Biochemist: The target is a DUF86 domain-containing protein from Coriobacteriia, possibly a single domain of it: MNAKRDDLSRLQEIHDIILQTKRQLRALEFTRSRFCDPDNDEDDLIAEGIMNRVLRVTEEVGRLSDEVSQRYGFEKHAVLGVRNRLAHAYGDVDREIIWAVIEHDFDELLASCALYCEDNGLDLE

The starting binder is a 115-residue nanobody: QLQLVESGGGLVQAGGSMRLSCAASRNVDFSYMGWHRQAPGKQRELVAKIGALSTYYADSVKGRFTISRDNTKNTVYLQMNSLKVEDTAVYYCAAANPDSLTLYWGQGTQVTVSS

Predicted starting complex, target first:
């Protein structure tokens, strides 16, 4: 397998998941309070789905090559910490931390993807 | 039109310090601001970035460089201490708009570290 092709594939997935999640949260008007403290079964199920989106993003970031991660500022060790919490601490997950990832780190990840694309003459559309 | 303008570069002796500034020409809420550098004959590399929740530093500058941000002035700073000849490069400021994924780059400022 070509390591550079694996990185591009993972960056594409990171980019697509983040944009899809942001679009869906906007369309549903799904707020921080509905995510962190749902008061009905539908919101609780949606919140679990959103946590799965964060899990998938952190898994892909963790699998990027060290070269790409270092050059473009992907924080593999911090990301693996979030991923491990989601994978192992069901029911104990601090939803405020997960929401902060969505609100803030997603945009930083997209910027890192954009830096990669600019350097390599690529487009992740 | 939005512009990023770097300042503070110049010549410094090894072991010295220097502070770079990058000011945005308009009040824009950037999700990403960072410093990159390009040494002669090398690819541009990320030096430091600052987001809403965290900072990142390349291994080669950890403990020596500090990035900070003043949102009231739309300005990001890079404090560079214990400078080495290997830090010689053109330093570029970069910023990204959260919704457009558009990257903005400054013109660059030369930092030269002499032994």

Where does it sit?

Structural biologist: On a mostly helical surface. Binder Y32, H36, L101, L103 and W105 cover a hydrophobic patch around target L110, A111, A114 and L115. CDR1 and CDR2 meet target H104 and the acidic D107 and E108, and CDR2 also reaches the target loop bearing G73 and E75. Numbering is sequential along each chain, not by an antibody scheme. All structures and binding effects here are inferred by computation, not observed.

Biochemist: Each step modifies the parent sequence, the best design so far. The first is T55H in CDR2, where threonine grazes target E75. Is it a predicted improvement or a regression?

Structural biologist: A regression, so we keep the starting sequence. The variant cannot be placed reliably on the target, leaving the cause unclear.

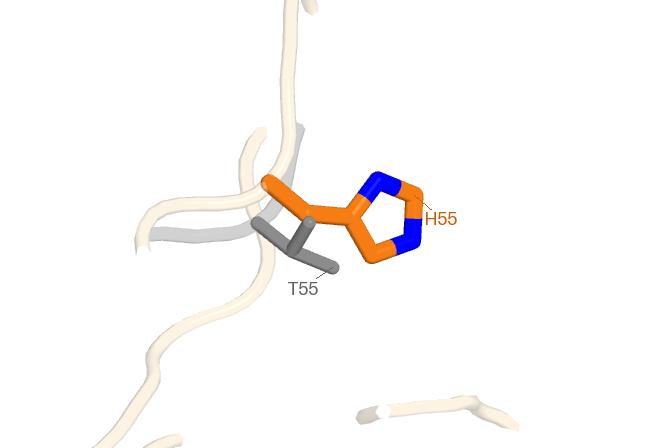
T55H has no target residue near enough to draw; close-ups show old side chains in gray, new ones in orange and target residues in blue. Throughout, dashed lines are the polar contacts of just the one model drawn; the description keeps to bonds found in a majority of the models.

Biochemist: Binder S31 rests against target D107, and binder K49 hydrogen-bonds to the backbone of target G73. Is predicted binding worse or better with S31N+K49L?

Structural biologist: Worse, and the binding geometry is uncertain. Leucine cannot supply lysine's hydrogen bond, but either substitution could be responsible.

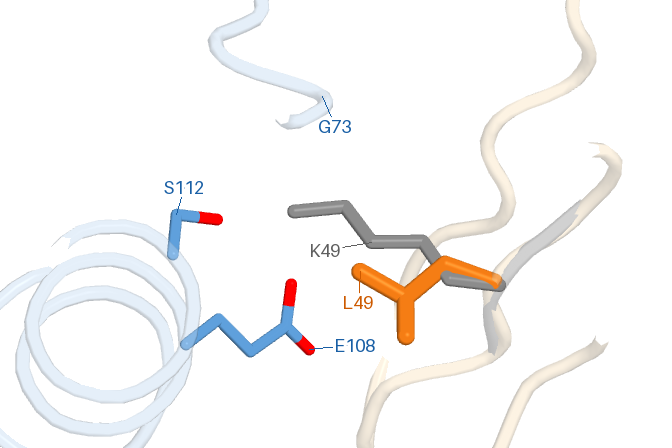
K49L, overlaid on the parent's pose, with target G73, E108 and S112.

Biochemist: A52L+Y56S replaces an alanine contacting target H104 and E108, and a tyrosine contacting target Q70, G73 and E75. Is this expected to be a worse binder than the parent sequence?

Structural biologist: Yes, it is predicted to bind worse. No dependable pose emerges, and the two effects cannot be separated.

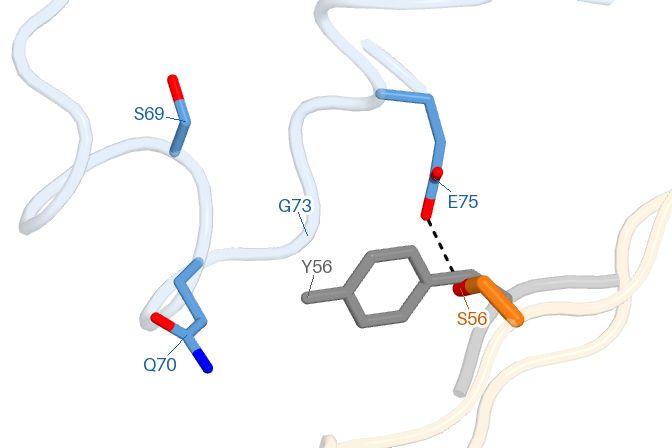
Y56S with target S69, Q70, G73 and E75.

Biochemist: In CDR3, A96 just reaches target A111, and D99 brushes target K22 and R26. What does A96Y+D99G do to binding strength?

Structural biologist: Predicted strength increases greatly, and this becomes the parent sequence. Y96 lies against target L110, A111 and A114, while G99 has no lasting contact. Binder L101 gives up target L110, but binder Y32 gains target L115, and binder S31 bonds to the backbone of target D107. The ring probably covers hydrophobic surface that alanine cannot, though this step alone cannot assign credit.

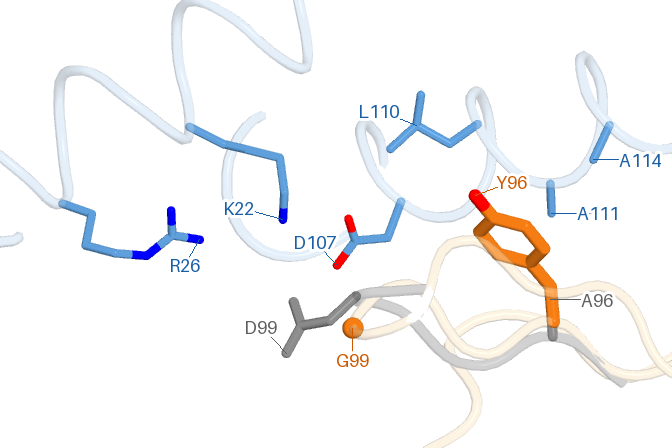
A96Y+D99G with target K22, R26, D107, L110, A111 and A114.

Biochemist: In CDR2, L53 leans on target H104. Is L53R an improvement or a regression?

Structural biologist: A predicted improvement, and it is carried forward. Arginine packs against target A100 and H104 and forms a salt bridge with target D105. Its long stem seems to preserve the packing while its charged tip suits the acidic neighborhood.

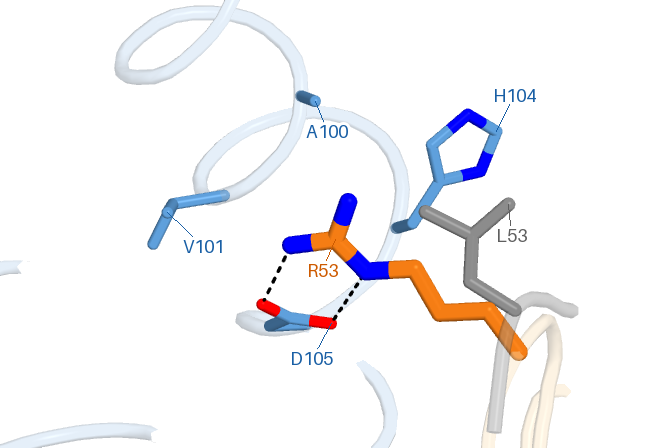
L53R with target A100, V101, H104 and D105.

Biochemist: Binder A52 sits against target H104, and P98 in CDR3 against target D107. Is binding worse or better with A52Y+P98G?

Structural biologist: Neither; the prediction is about unchanged, so the parent stays. Y52 keeps the histidine contact and adds a backbone hydrogen bond to target E108. G98 hardly reaches target D107, and binder S31 loses its bond there. Gains and losses may cancel.

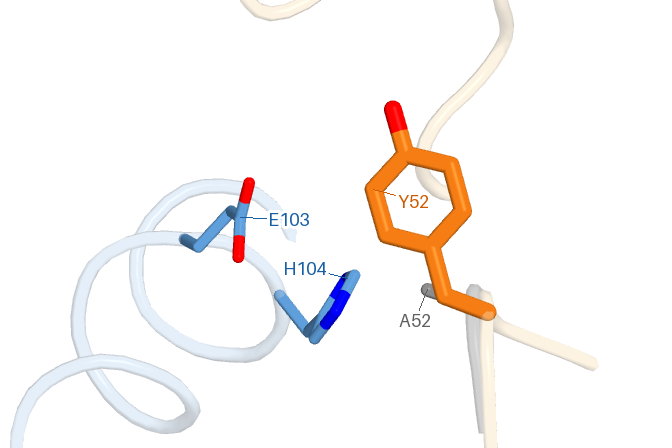
A52Y with target E103 and H104.

Biochemist: Y32 in CDR1 covers target A111 and L115, while G51 in CDR2 skims target E108. Does Y32F+G51E make a worse binder?

Structural biologist: Yes, it is predicted to bind far worse. F32 retains both contacts, but E51 presses a negative charge against target E108, which loses its salt bridge to binder K49. Repulsion or crowding at 51 is the likelier cause, though it is not isolated.

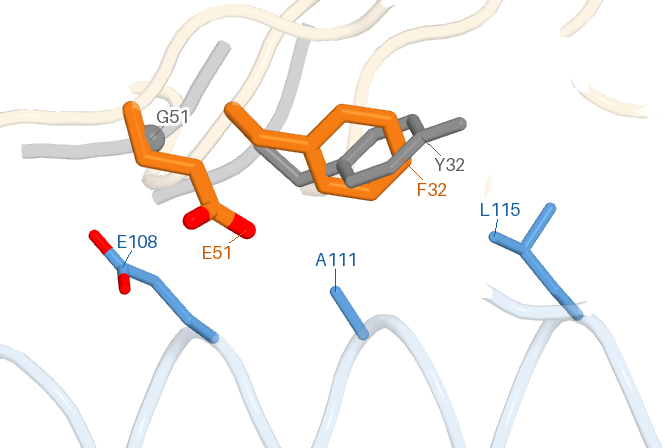
Y32F+G51E with target E108, A111 and L115.

Biochemist: S31A+Y96F removes hydroxyls from the serine bonded to target D107 and the tyrosine on the hydrophobic patch. What is the impact?

Structural biologist: Computed binding strength is essentially unaffected, and the parent stays. A31 still touches target D107 without the bond, and F96 covers the same patch. Neither hydroxyl appears essential.

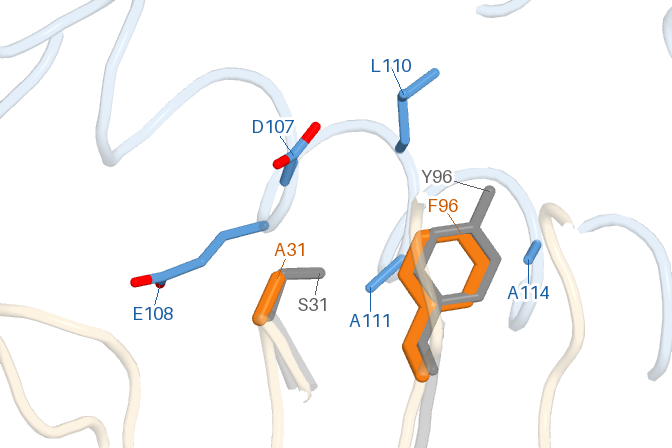
S31A+Y96F with target D107, E108, L110, A111 and A114.

Biochemist: Binder G99 has no consistent target partner. Is restoring aspartate with G99D an improvement or a regression?

Structural biologist: Neither; it is predicted to perform on par, and we keep glycine. Aspartate finds no steady partner either. This points to A96Y as the source of the earlier large gain.

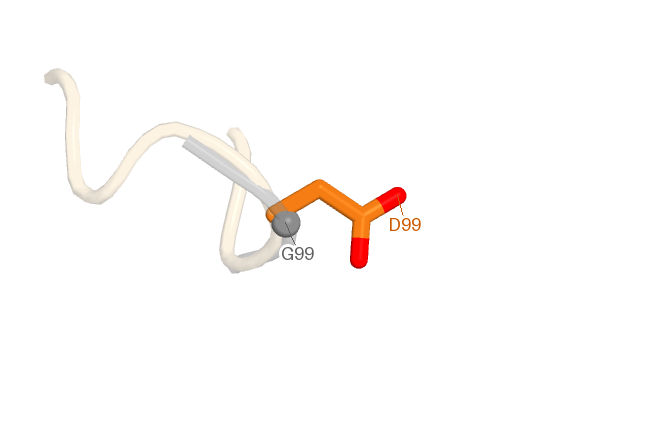
G99D, with no target residue close enough to show.

Biochemist: S54 in CDR2 lightly touches target E108. Is binding worse or better with S54N?

Structural biologist: Neither, by prediction, so serine stays. Asparagine hydrogen-bonds to target D105, but that may merely replace a bond to water.

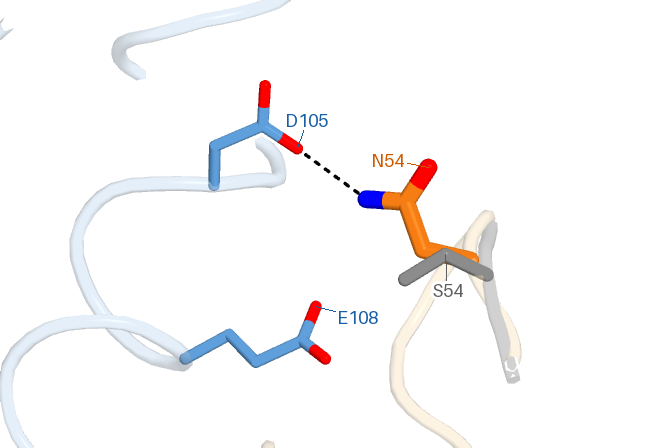
S54N with target D105 and E108.

Biochemist: Binder Y32 contacts target A111 and L115, and binder K49 links target G73 and E108. Is the nanobody a worse binder after Y32L+K49R?

Structural biologist: Yes, modelled binding is worse. L32 leaves the hydrophobic pair for target E108. R49 hydrogen-bonds to target S112 and the backbones of target G73 and E108, but lacks the salt bridge. Losing either the aromatic packing or the charge pair could explain it.

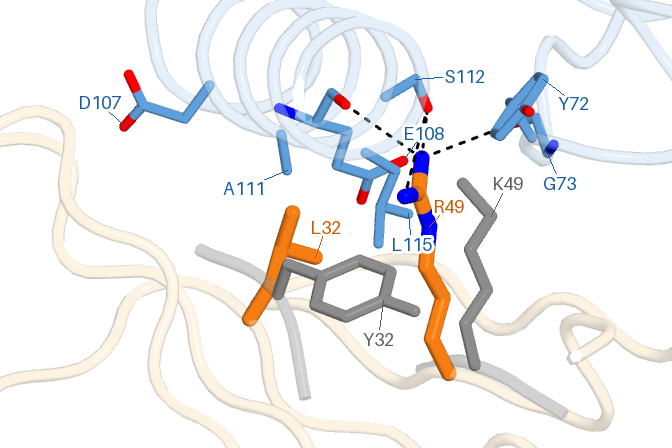
Y32L+K49R with target G73, E108, A111, S112 and L115.

Biochemist: K49S+Y56N changes that same lysine and the tyrosine lying against target Q70 and G73. How does binding strength respond?

Structural biologist: It is predicted to hold about level, and the parent stays. S49 loses steady contact, while N56 meets target K76. Either the lysine's interactions are dispensable or the change at 56 offsets their loss.

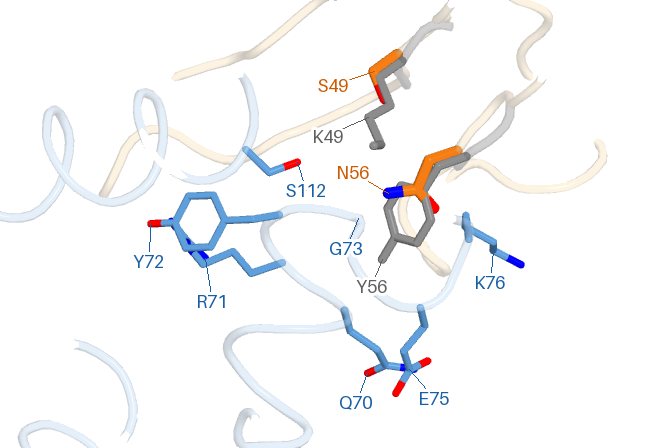
K49S+Y56N with target Q70, G73, E75, K76 and S112.

Biochemist: G51R replaces the glycine that skims target E108. Is that an improvement or a regression?

Structural biologist: A large predicted regression, despite salt bridges from R51 to target E75, D105 and E108. Binder R53 also loses target A100. The contacts do not readily explain such a drop; perhaps the position lacks room, or the loop needs glycine's backbone freedom.

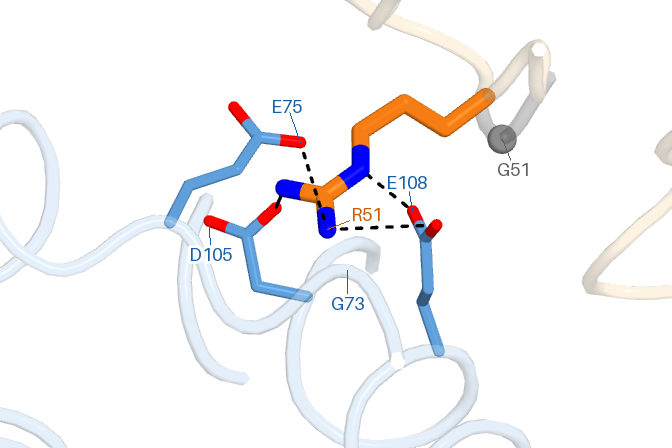
G51R with target G73, E75, D105 and E108.

Biochemist: S31Q+G51Y changes the same glycine and the serine bonded to target D107. Is predicted binding worse or better?

Structural biologist: Far worse. Q31 loses steady contact. Y51 meets target H104, D107 and E108, but binder Y32, A52 and R53 each lose a packing contact. Acidic, basic and aromatic replacements at 51 all accompany large losses, suggesting a problem of space or backbone shape more than charge.

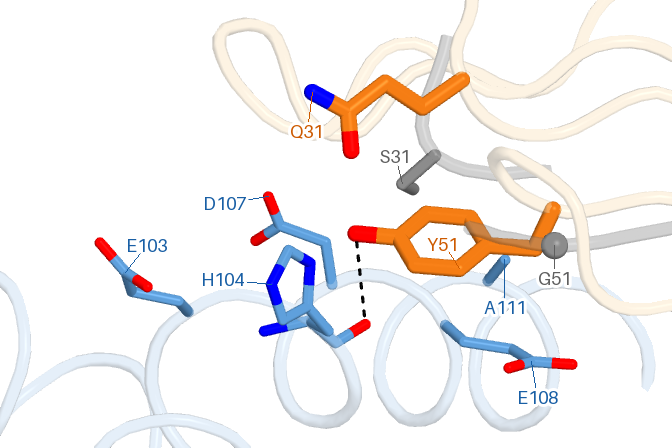
S31Q+G51Y with target E103, H104, D107, E108 and A111.

Biochemist: Binder A52 touches target H104, and binder Y96 covers target L110, A111 and A114. Does A52F+Y96A bind worse than the parent sequence?

Structural biologist: Yes, it is expected to. F52 keeps the histidine contact, but A96 only grazes target A111. Binder L101 regains target L110, apparently without making up for the missing ring, which is the likelier cause.

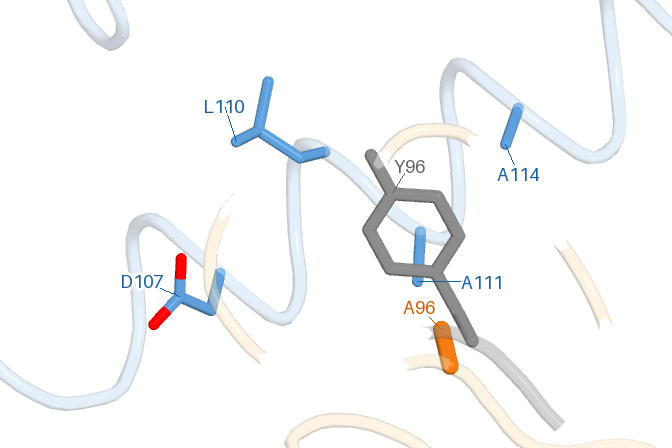
Y96A with target D107, L110, A111 and A114.

Biochemist: Y96A+P98T replaces that tyrosine along with the proline resting on target D107. What happens to binding strength?

Structural biologist: Predicted strength decreases. A96 and T98 make only glancing contact with target A111 and D107, respectively. This again fits a need for the ring, though losing proline may contribute.

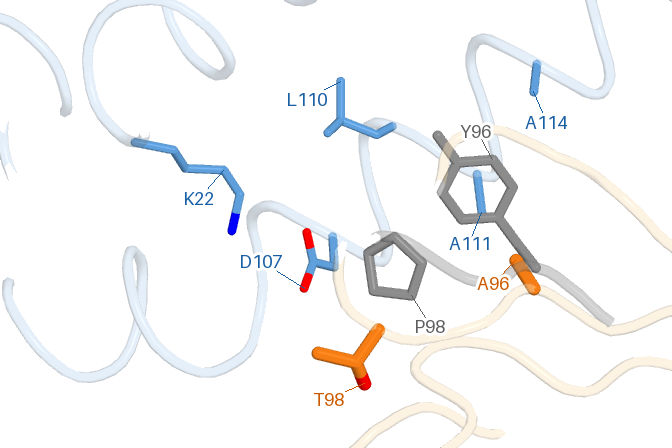
Y96A+P98T with target K22, D107, L110, A111 and A114.

Biochemist: P98R changes only that proline beside target D107. Is it an improvement or a regression?

Structural biologist: A large regression in predicted binding. Arginine forms a salt bridge with target D107, but binder S31, R44 and K49 lose polar links to target D107, R71 and E108, respectively. Since the variant with glycine here holds level, arginine's bulk or charge seems a likelier problem than lost proline rigidity.

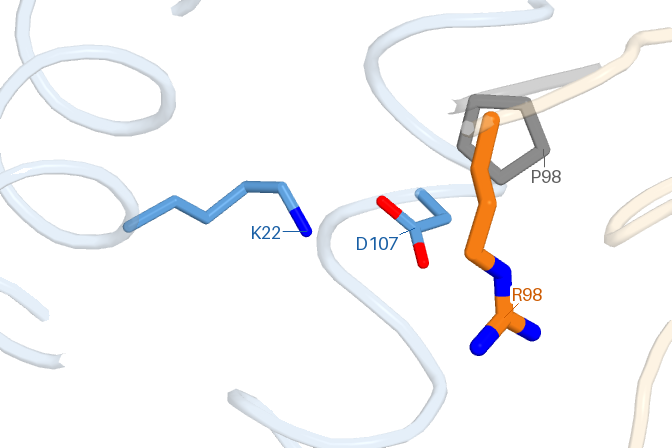
P98R with target K22 and D107.

Biochemist: Binder Y56 hydrogen-bonds to the backbone of target Q70 and packs against target Q70 and G73. Is binding worse or better with Y56S alone?

Structural biologist: Better, by prediction, and it is kept. Serine hydrogen-bonds to target E75, which also gains a salt bridge from binder K49. A small polar residue may let both engage that glutamate. The earlier loss with A52L+Y56S may therefore reflect the leucine or the different parent.

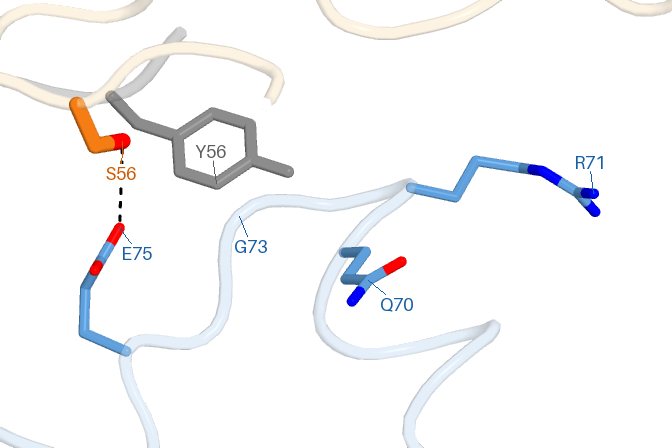
Y56S with target Q70, R71, G73 and E75.

Biochemist: Which design is best overall?

Structural biologist: The one carrying L53R+Y56S+A96Y+D99G, which has a confidently modelled interface and is predicted to bind far better than the start: QLQLVESGGGLVQAGGSMRLSCAASRNVDFSYMGWHRQAPGKQRELVAKIGARSTSYADSVKGRFTISRDNTKNTVYLQMNSLKVEDTAVYYCAAYNPGSLTLYWGQGTQVTVSS

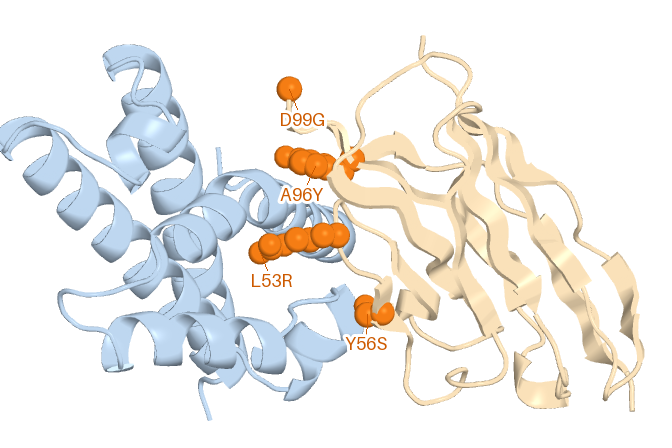
The final complex, with the target pale blue, the binder pale orange and side chains that differ from the start as orange spheres.

Biochemist: What does this target want from a binder?

Structural biologist: The predictions chiefly favor an aromatic ring at binder position 96, tyrosine or apparently phenylalanine, over target L110, A111 and A114. Binder Y32, H36, L103 and W105 extend that cover across target L115. For the acidic surface, they favor arginine at binder 53, reaching target D105, and serine at binder 56, meeting target E75. Binder K49 pairs with target E75 and E108, though it is never varied alone. Binder positions 54 and 99 tolerate the alternatives tried.

The predictions disfavor shrinking binder 96 to alanine, putting arginine at 98, or replacing G51 with a large side chain. Positive charge seems to help only where it fits: arginines at 51 and 98 both make salt bridges, yet predicted binding falls sharply.